# Shaping an antibody against a Bradyrhizobium DUF6894 protein

Our target was a DUF6894 domain-containing protein from Bradyrhizobium: MPTIYFDILNDADTIIDDEGVELPDTCVAPQMALELLGQAILDGSRRGTPGVTKLELRDQNGPFLRVSAAVVIEKL

We started from this antibody Fv, with each chain numbered sequentially: VH: QITLKESGPTLVKPTQTLTLTCTFSGFDLSEFGVKLSWIRQPPGKALEWLASIWRPVFKFYNPSLKSRLTVTKDTSKNQVVLTMTNMDPVDTATYYCARMQGSYLDYWGQGTLVTVSS VL: DIQMTQSPSSLSTSVGDRVTITCRASQDINNVLAWYQQKPGKAPKLLIYDASKLHSGVASRFSGSGSGTDFTFTISSLQPEDVATYFCQQHSGFTITFGQGTKLEIK

A model of the two together, with the target as the first chain:
Amino acid sequence: MPTIYFDILNDADTIIDDEGVELPDTCVAPQMALELLGQAILDGSRRGTPGVTKLELRDQNGPFLRVSAAVVIEKL
Amino acid sequence: QITLKESGPTLVKPTQTLTLTCTFSGFDLSEFGVKLSWIRQPPGKALEWLASIWRPVFKFYNPSLKSRLTVTKDTSKNQVVLTMTNMDPVDTATYYCARMQGSYLDYWGQGTLVTVSS
Amino acid sequence: DIQMTQSPSSLSTSVGDRVTITCRASQDINNVLAWYQQKPGKAPKLLIYDASKLHSGVASRFSGSGSGTDFTFTISSLQPEDVATYFCQQHSGFTITFGQGTKLEIK
């Protein structure tokens, strides 16, 4: 049963997941990554701040998936 | 209705490991922007954040205490468990669990006083 | 870590008076600041979020303002039930820091 680690990278912080999650079905990992990426963009004092946030999934063989989002704010 | 309640020992000895359980209802940790947090308050002193958990995957710890703390969620129950190792008399405090919506703690448990004494 | 400095540490004033408490962050926290009220023996209660937004069910005499590093909490007309300790709180970079508190008493 694979253990999947979810690391968060943004321009202010890097959070390394040292516990991981055992997933009996790894096909759900990309959806979990997108949901967590969304929460990370909206969390804390960086909420609504322009920039790039990345969430990187790794297993025992290293990184295998990255989801990224860029926030751009355009005043009209 | 949203409720949270802390449970566990009220007296521990120095060097022992503290285990506290937060039992909650009226919300789910899978809801967007929802976290569960542990906060403590020594008698007459300021609040100190200990840890937060987003779903079972993301756990965040106060950097000054990170080596002593573990937070976990029981997937079969509405419970979150805090473990704090190597307790010392300075860790005597009221321990709270609270719901965090986005960045703010909008519902709190009643708290449980934990005394660390020989 | 971001430090939150609260002023004053204690305040004694009269019913009906305007109360002002300040919080200063050691670095820019945008508007991600909350104010809590805590009565003796009770858990804190959220009053204000996003620096200025009143939490549901909170009396309109409470207000907040500020952004960046300097924040102000105001009670427009102090009531007897407002005797409590008040705390500010920030959330930045996945960590949470509280101010040391302001103990509010009535003369």
């Amino acid at each position: 049963m694979p253990t999947i680690y979810f690391d968060i990278l943004n321009d202010a912080d890097t959070i390394i997941d040292d516990e991981g999650v055992e997933l009996p079905d790894t096909c759900v990992a990309p959806q979990m990554a997108l949901e967590l990426l969304g929460q990370a963009i909206l969390d804390g004092s960086r909420r609504g701040t322009p920039g790039v946030t990345k969430l990187e999934l790794r297993d025992q063989n290293g990184p295998f998936l990255r989801v990224s989002a860029a926030v751009v704010i355009e005043k009209l | 209705q949203i409720t949270l309640k802390e449970s566990g020992p009220t007296l521990v000895k120095p060097t022992q490991t503290l285990t506290l359980t937060c039992t909650f209802s009226g919300f789910d940790l899978s809801e967007f922007g929802v976290k569960l947090s542990w906060i403590r308050q020594p008698p007459g002193k300021a609040l100190e954040w200990l840890a937060s958990i987003w779903r079972p995957v993301f756990k965040f710890y106060n950097p000054s205490l990170k080596s002593r703390l573990t937070v976990t969620k029981d997937t079969s129950k509405n419970q979150v468990v805090l473990t704090m190792t190597n307790m010392d008399p300075v860790d005597t405090a009221t321990y709270y669990c609270a719901r965090m919506q986005g960045s703010y703690l909008d519902y709190w448990g009643q708290g449980t006083l934990v005394t660390v004494s020989s | 870590d971001i430090q939150m400095t609260q002023s004053p540490s204690s305040l004694s004033t009269s019913v009906g008076d305007r109360v002002t408490i300040t919080c200063r962050a050691s670095q820019d926290i945008n508007n991600v600041l909350a104010w809590y009220q805590q009565k003796p023996g009770k858990a804190p209660k959220l009053l204000i979020y996003d620096a200025s937004k009143l939490h549901s069910g909170v009396a309109s005499r409470f207000s907040g303002s500020g952004s960046g590093t300097d924040f102000t909490f105001t009670i427009s007309s102090l009531q007897p039930e407002d005797v409590a300790t008040y705390f500010c709180q920030q959330h930045s970079g996945f960590t949470i820091t509280f101010g040391q508190g302001t103990k509010l008493e009535i003369k």

Every structure and binding effect you will meet here was computed, and none was measured.

## The light-chain loops

The first design carried light p.Asn30Gln, in CDR-L1, and predicted affinity decreased. Glutamine kept the amide and lengthened its reach by one carbon. Neither this design nor the start could be placed reliably on the target, so contacts offered no explanation. The start remained the current lead.

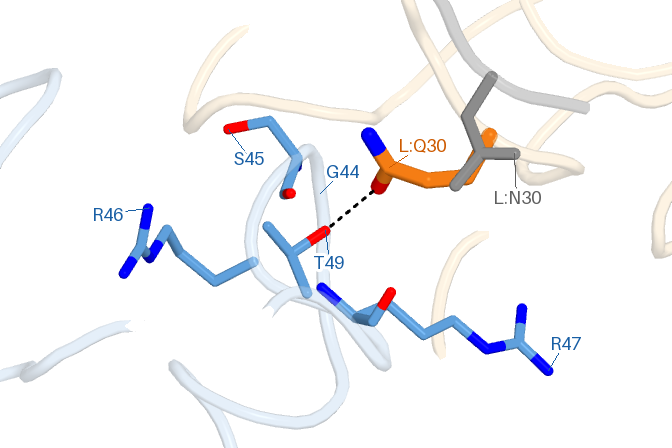
Light p.Asn30Gln near target Arg46, Arg47 and Thr49, with the old side chain in gray, the new one in orange and the target's residues in blue. Each close-up shows one of several predicted models, with close polar atoms joined by dashes; some don't hold up in repeat predictions, and the text doesn't count them.

Next came light p.Phe94Ala, in CDR-L3, which was disfavored by the calculation. Again there was no dependable model of the complex. Cutting an aromatic ring back to a methyl group may have removed useful nonpolar surface. The phenylalanine stayed.

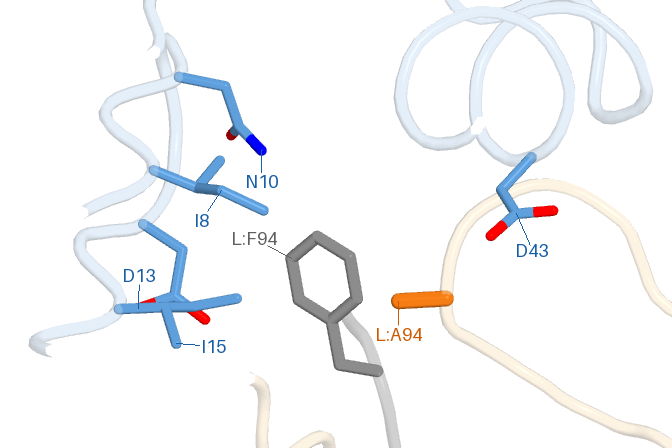
Light p.Phe94Ala with target Ile8, Asn10, Asp13, Ile15 and Asp43.

## The heavy-chain loops

Let's cross to CDR-H2, where heavy p.Trp54Ser gave a design expected to be a stronger binder than the start. The antibody now had a well-defined position on the target, and the serine formed a hydrogen bond with target Asp43, on a helix. One reasonable reading is that tryptophan was too bulky for this spot, while a small hydroxyl could approach the carboxylate. This design became the current lead.

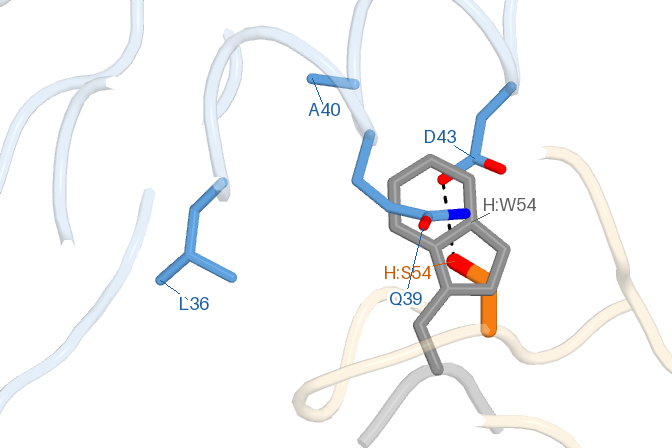
Heavy p.Trp54Ser beside target Leu36, Gln39, Ala40 and Asp43.

On that background, heavy p.Gly102Glu, in CDR-H3, left predicted affinity about where it was. Glycine had only grazed target Leu42, and glutamate only grazed target Arg47. One marginal contact had replaced another, and the current lead stood.

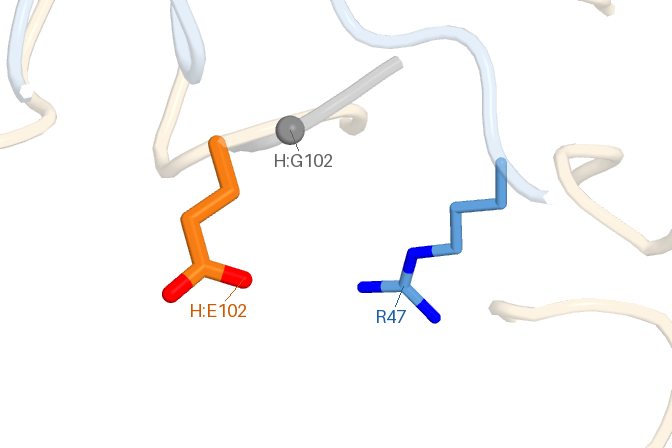
Heavy p.Gly102Glu with target Arg47.

Back in CDR-H2, heavy p.Arg55Leu was computed to be unfavorable. Arginine had lain against target Gln39 and hydrogen-bonded to it, whereas leucine found no lasting partner. Leucine is shorter and its side chain cannot donate a hydrogen bond, which probably accounts for the loss. Arginine was retained.

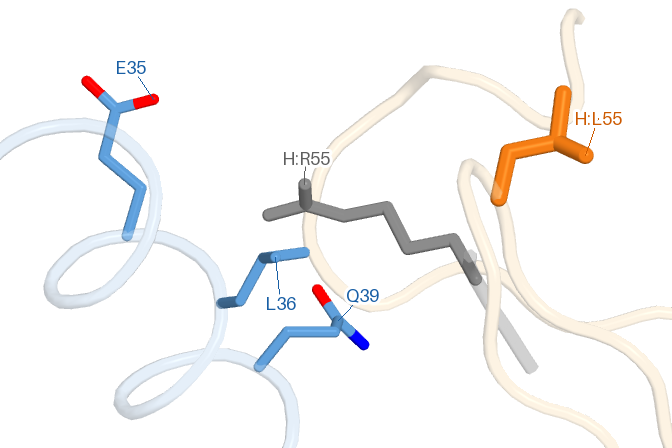
Heavy p.Arg55Leu near target Glu35, Leu36 and Gln39.

## Acidic and aromatic side chains

The next design combined light p.Asp28Asn, in CDR-L1, with light p.Asp50Ile, in CDR-L2, and was expected to be a weaker binder. In the current lead, light Asp28 used its backbone to hydrogen-bond with target Arg47, and light Asp50 formed a salt bridge with target Arg46. After the mutations, the binding mode became uncertain. Removing negative charge opposite these arginines plausibly hurt, though we cannot divide the blame. Neither mutation was kept.

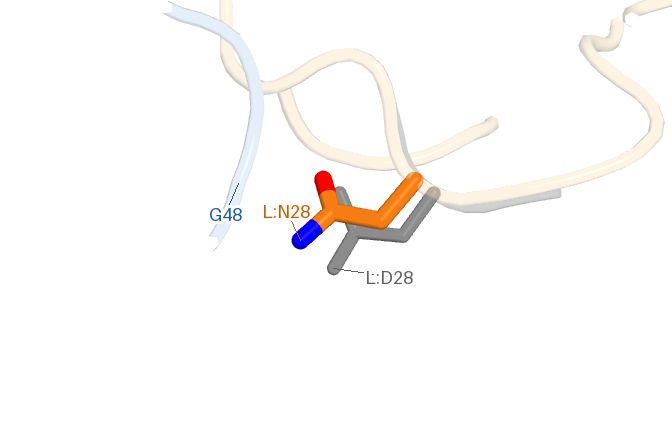
Light p.Asp28Asn near target Gly48, with the variant laid onto the earlier design's pose.

Another pair, heavy p.Ser54Phe with light p.Phe94Val, was strongly disfavored by the calculation. Heavy Ser54 had supplied that hydrogen bond to target Asp43. Light Phe94 had nestled among target Ile8, Asp13 and Ile15 on the strands, and Asp43 and Gly44 on the helix. The variant could not be placed with any certainty. Added bulk at one site or lost bulk at the other could have been responsible, and the pair was dropped.

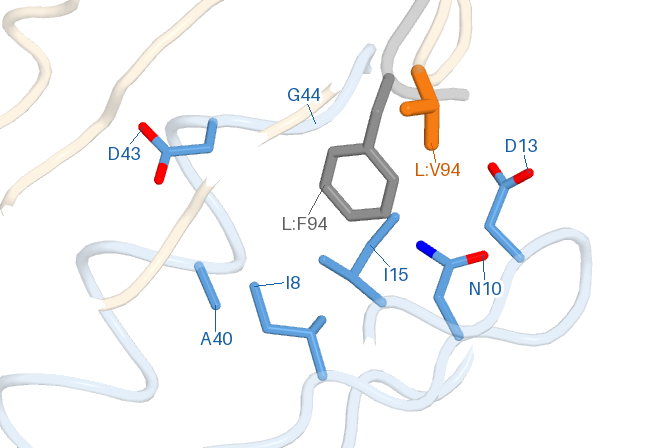
Light p.Phe94Val, superimposed on the earlier design's pose, among target Ile8, Asp13, Ile15, Asp43 and Gly44.

What about light p.Phe94Val alone? Predicted affinity decreased sharply against the current lead, and again no reliable complex emerged. So this mutation was sufficient for a large loss, while the effect of heavy Phe54 stayed unknown. Both alanine and valine had now fallen short of phenylalanine here, suggesting that being nonpolar was not enough and that the ring's size let it span strands and helix. Light Phe94 stayed.

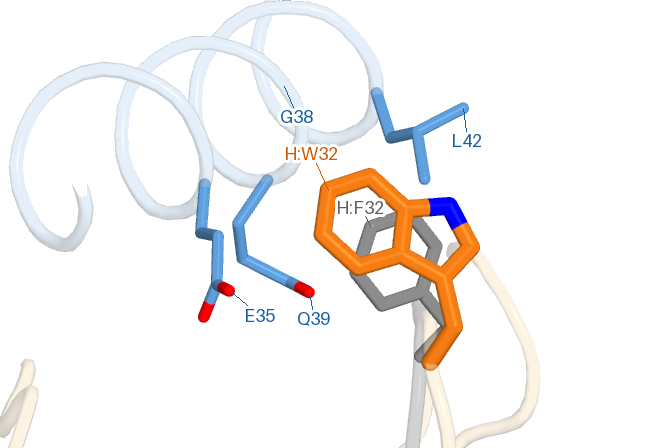
Heavy p.Phe32Trp with target Glu35, Gly38, Gln39 and Leu42.

Just before that single mutation in the order of testing, heavy p.Phe32Trp, in CDR-H1, had been paired with heavy p.Ser103Ile, in CDR-H3, giving a design expected to be a much weaker binder. Heavy Phe32 had rested against target Leu42, and heavy Ser103 had just brushed target Ser45. With both enlarged, the model no longer settled on a clear arrangement. Crowding along the helix is a possible cause, but neither mutation was tested alone, and neither was carried forward.

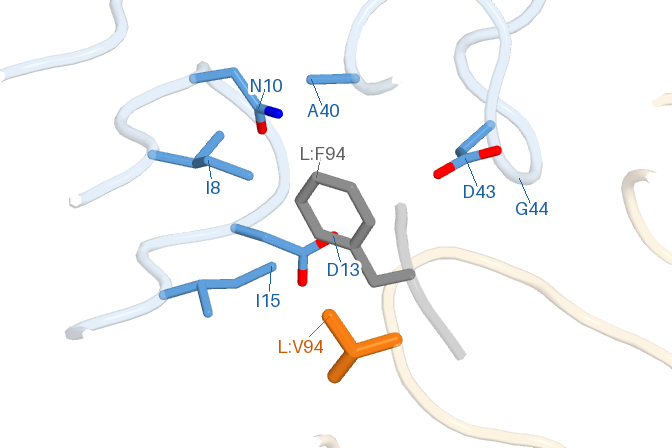
Light p.Phe94Val with target Ile8, Asn10, Asp13, Ile15, Ala40, Asp43 and Gly44.

## Along CDR-L3

Now consider light p.Ser92Thr, which was computed to be favorable. Serine and threonine both lay against target Arg47. Elsewhere, heavy Val57 gained contact with target Gly20, and light Val32 lost contact with target Arg46. The added methyl group may have adjusted how the antibody sat, although the contacts gave no clear reason for the gain. This became the current lead, carrying heavy Ser54 and light Thr92.

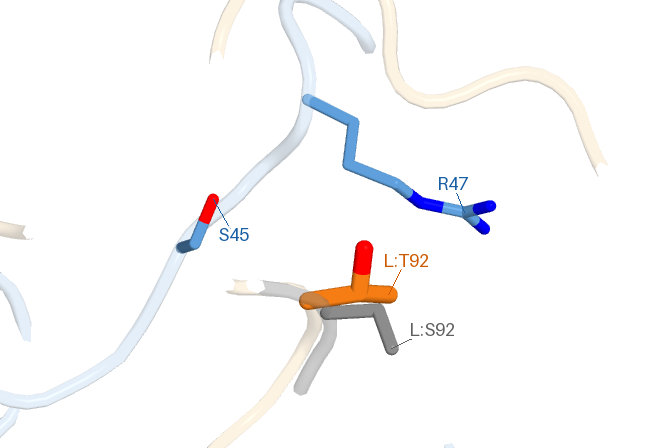
Light p.Ser92Thr beside target Ser45 and Arg47.

Further along the loop, light p.Ile96Thr decreased predicted affinity. Neither residue touched the target consistently, yet light His91 lost its contact with target Gly44. The effect was presumably indirect, with isoleucine supporting the loop in a way the smaller, more polar threonine could not. The current lead was unchanged.

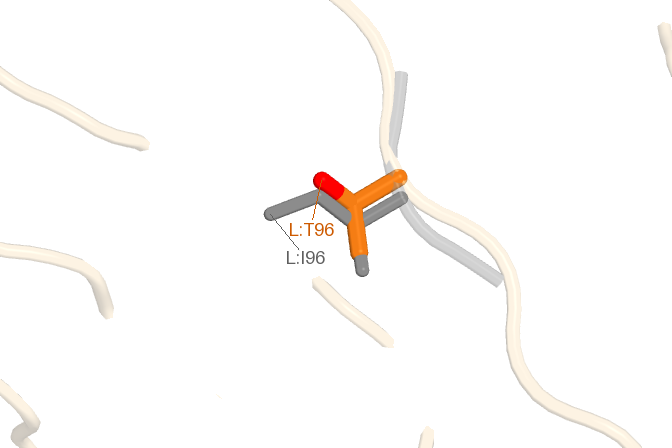
Light p.Ile96Thr, with no target residue close enough to be drawn.

## CDR-H3 and the surrounding loops

Heavy p.Ser103Tyr, together with light p.Gln27Glu in CDR-L1, was disfavored by the calculation. Both original residues had made only glancing contacts, heavy Ser103 with target Ser45 and light Gln27 with target Arg47. The tyrosine hydrogen-bonded to the backbone of target Leu42 and Gly44 and leaned on Leu42 and Ser45, while the glutamate formed a salt bridge with target Arg47.

But look elsewhere: heavy Val57 parted from target Gly20, and light His91 from target Gly44. The local gains may have come at the expense of the overall fit. Both mutations were set aside.

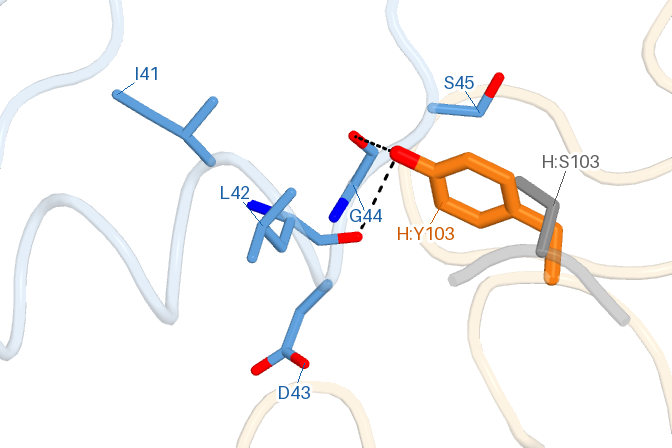
Heavy p.Ser103Tyr alongside target Leu42, Gly44 and Ser45.

With heavy p.Pro56Glu, in CDR-H2, predicted affinity decreased greatly. Proline had sat against target Phe6 and Leu36. Glutamate kept Leu36 but exchanged Phe6 for Gln39, and the surroundings shifted. Heavy Val57 moved from target Gly20 to Phe6, heavy Phe58 reached target Leu36, and heavy Lys66 hydrogen-bonded to the backbone of target Ile16. Meanwhile, heavy Phe32 lost target Gly38, and heavy Gly33 lost its backbone hydrogen bond to target Gln39. A charge probably suited this nonpolar patch poorly, and proline's rigidity may also have mattered. Proline stayed.

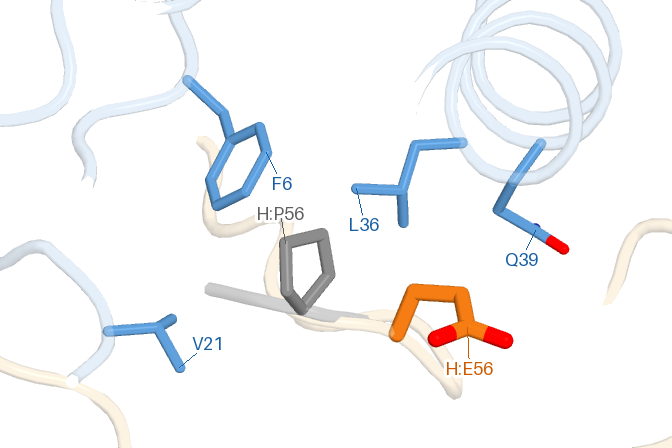
Heavy p.Pro56Glu among target Phe6, Val21, Leu36 and Gln39.

Heavy p.Gly102Glu then returned, now with light Thr92 present, and was computed to be unfavorable. In place of glycine's faint contact with target Leu42, glutamate formed a salt bridge with target Arg46. However, light Asp28 and Thr92 both lost their contacts with target Arg47, and light His91 lost its hydrogen bond to the backbone of target Asp43. The new bridge apparently did not repay those losses, and the current lead held.

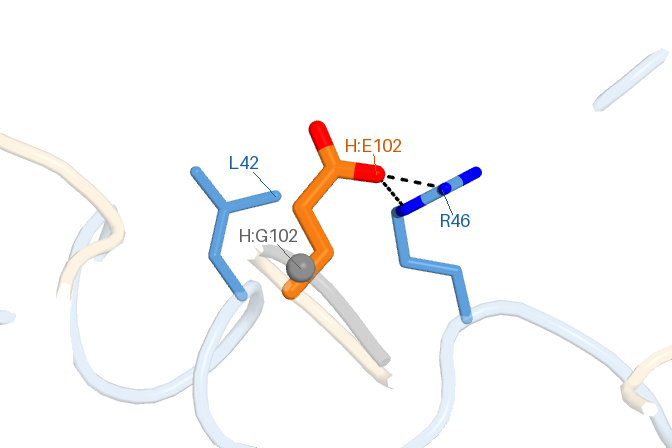
Heavy p.Gly102Glu with target Leu42 and Arg46.

Heavy p.Gly102Glu was next combined with light p.Gly93His, in CDR-L3, and predicted affinity increased over the current lead. Where glycine had skimmed target Leu42, glutamate now lay against it and formed a salt bridge with target Arg47. At light position 93, a hydrogen bond between backbones moved from target Ser45 to Gly44.

Heavy Lys35 gained a salt bridge with target Asp43, and heavy Tyr104 a hydrogen bond to target Arg47. Light Asn30 shifted its packing from target Arg47 to Gly48, while light Asp28 lost its bond to Arg47 and light His91 its contact with Gly44.

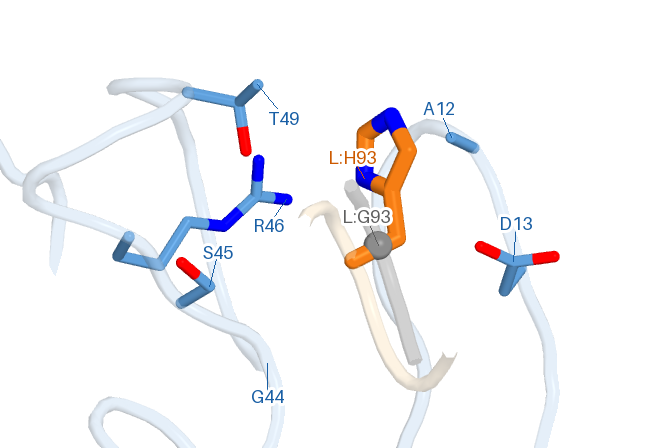
Light p.Gly93His near target Asp13, Gly44, Ser45, Arg46 and Thr49.

## The whole interface

Both of those mutations were kept. Adding light His93 had turned an unfavorable design into a favored one, perhaps by reseating the loops around target Arg47. Histidine was never tried alone, so we cannot say whether it needed the glutamate.

The best design overall therefore carried heavy p.Trp54Ser and p.Gly102Glu, with light p.Ser92Thr and p.Gly93His. It was expected to be a far stronger binder than the start, and its interface was modelled with confidence.

Here is its sequence: VH: QITLKESGPTLVKPTQTLTLTCTFSGFDLSEFGVKLSWIRQPPGKALEWLASISRPVFKFYNPSLKSRLTVTKDTSKNQVVLTMTNMDPVDTATYYCARMQESYLDYWGQGTLVTVSS VL: DIQMTQSPSSLSTSVGDRVTITCRASQDINNVLAWYQQKPGKAPKLLIYDASKLHSGVASRFSGSGSGTDFTFTISSLQPEDVATYFCQQHTHFTITFGQGTKLEIK

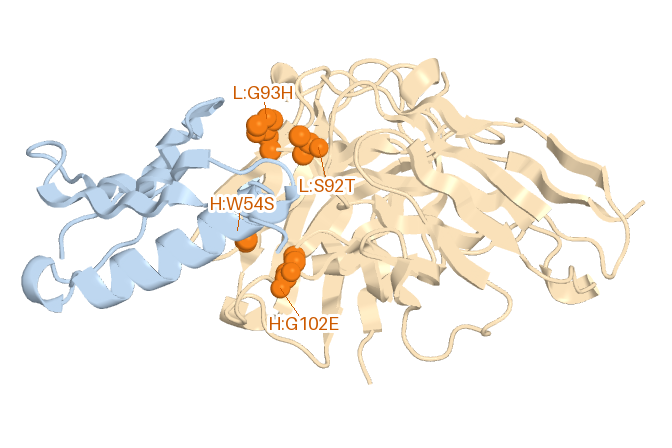
The final complex, with the target in pale blue, the binder in pale orange and the side chains that differ from the start as orange spheres.

So what did this target want? The predictions favored nonpolar cover for its nonpolar surface: a large aromatic ring at light 94 against target Ile8 and Ile15, and proline at heavy 56 against target Phe6 and Leu36. Heavy Phe58 and Phe60 also met target Ile8, though they were never varied.

Along the helix, they favored well-placed polar partners: a small hydroxyl at heavy 54 for target Asp43, and arginine at heavy 55 beside target Glu35 and Gln39. Target Arg47 ended up paired with the acids at light 50 and heavy 102, the latter favored only alongside light His93. Nearby, threonine was preferred to serine at light 92.

The predictions argued against shrinking light Phe94, putting an acid at heavy 56, replacing heavy Arg55 with leucine, or making light Ile96 smaller and more polar. They also disfavored enlarging heavy 32 and 103 together, or removing the acids at light 28 and 50 together. And a new salt bridge was no guarantee of higher predicted affinity, since its value appeared to depend on what happened across the rest of the interface.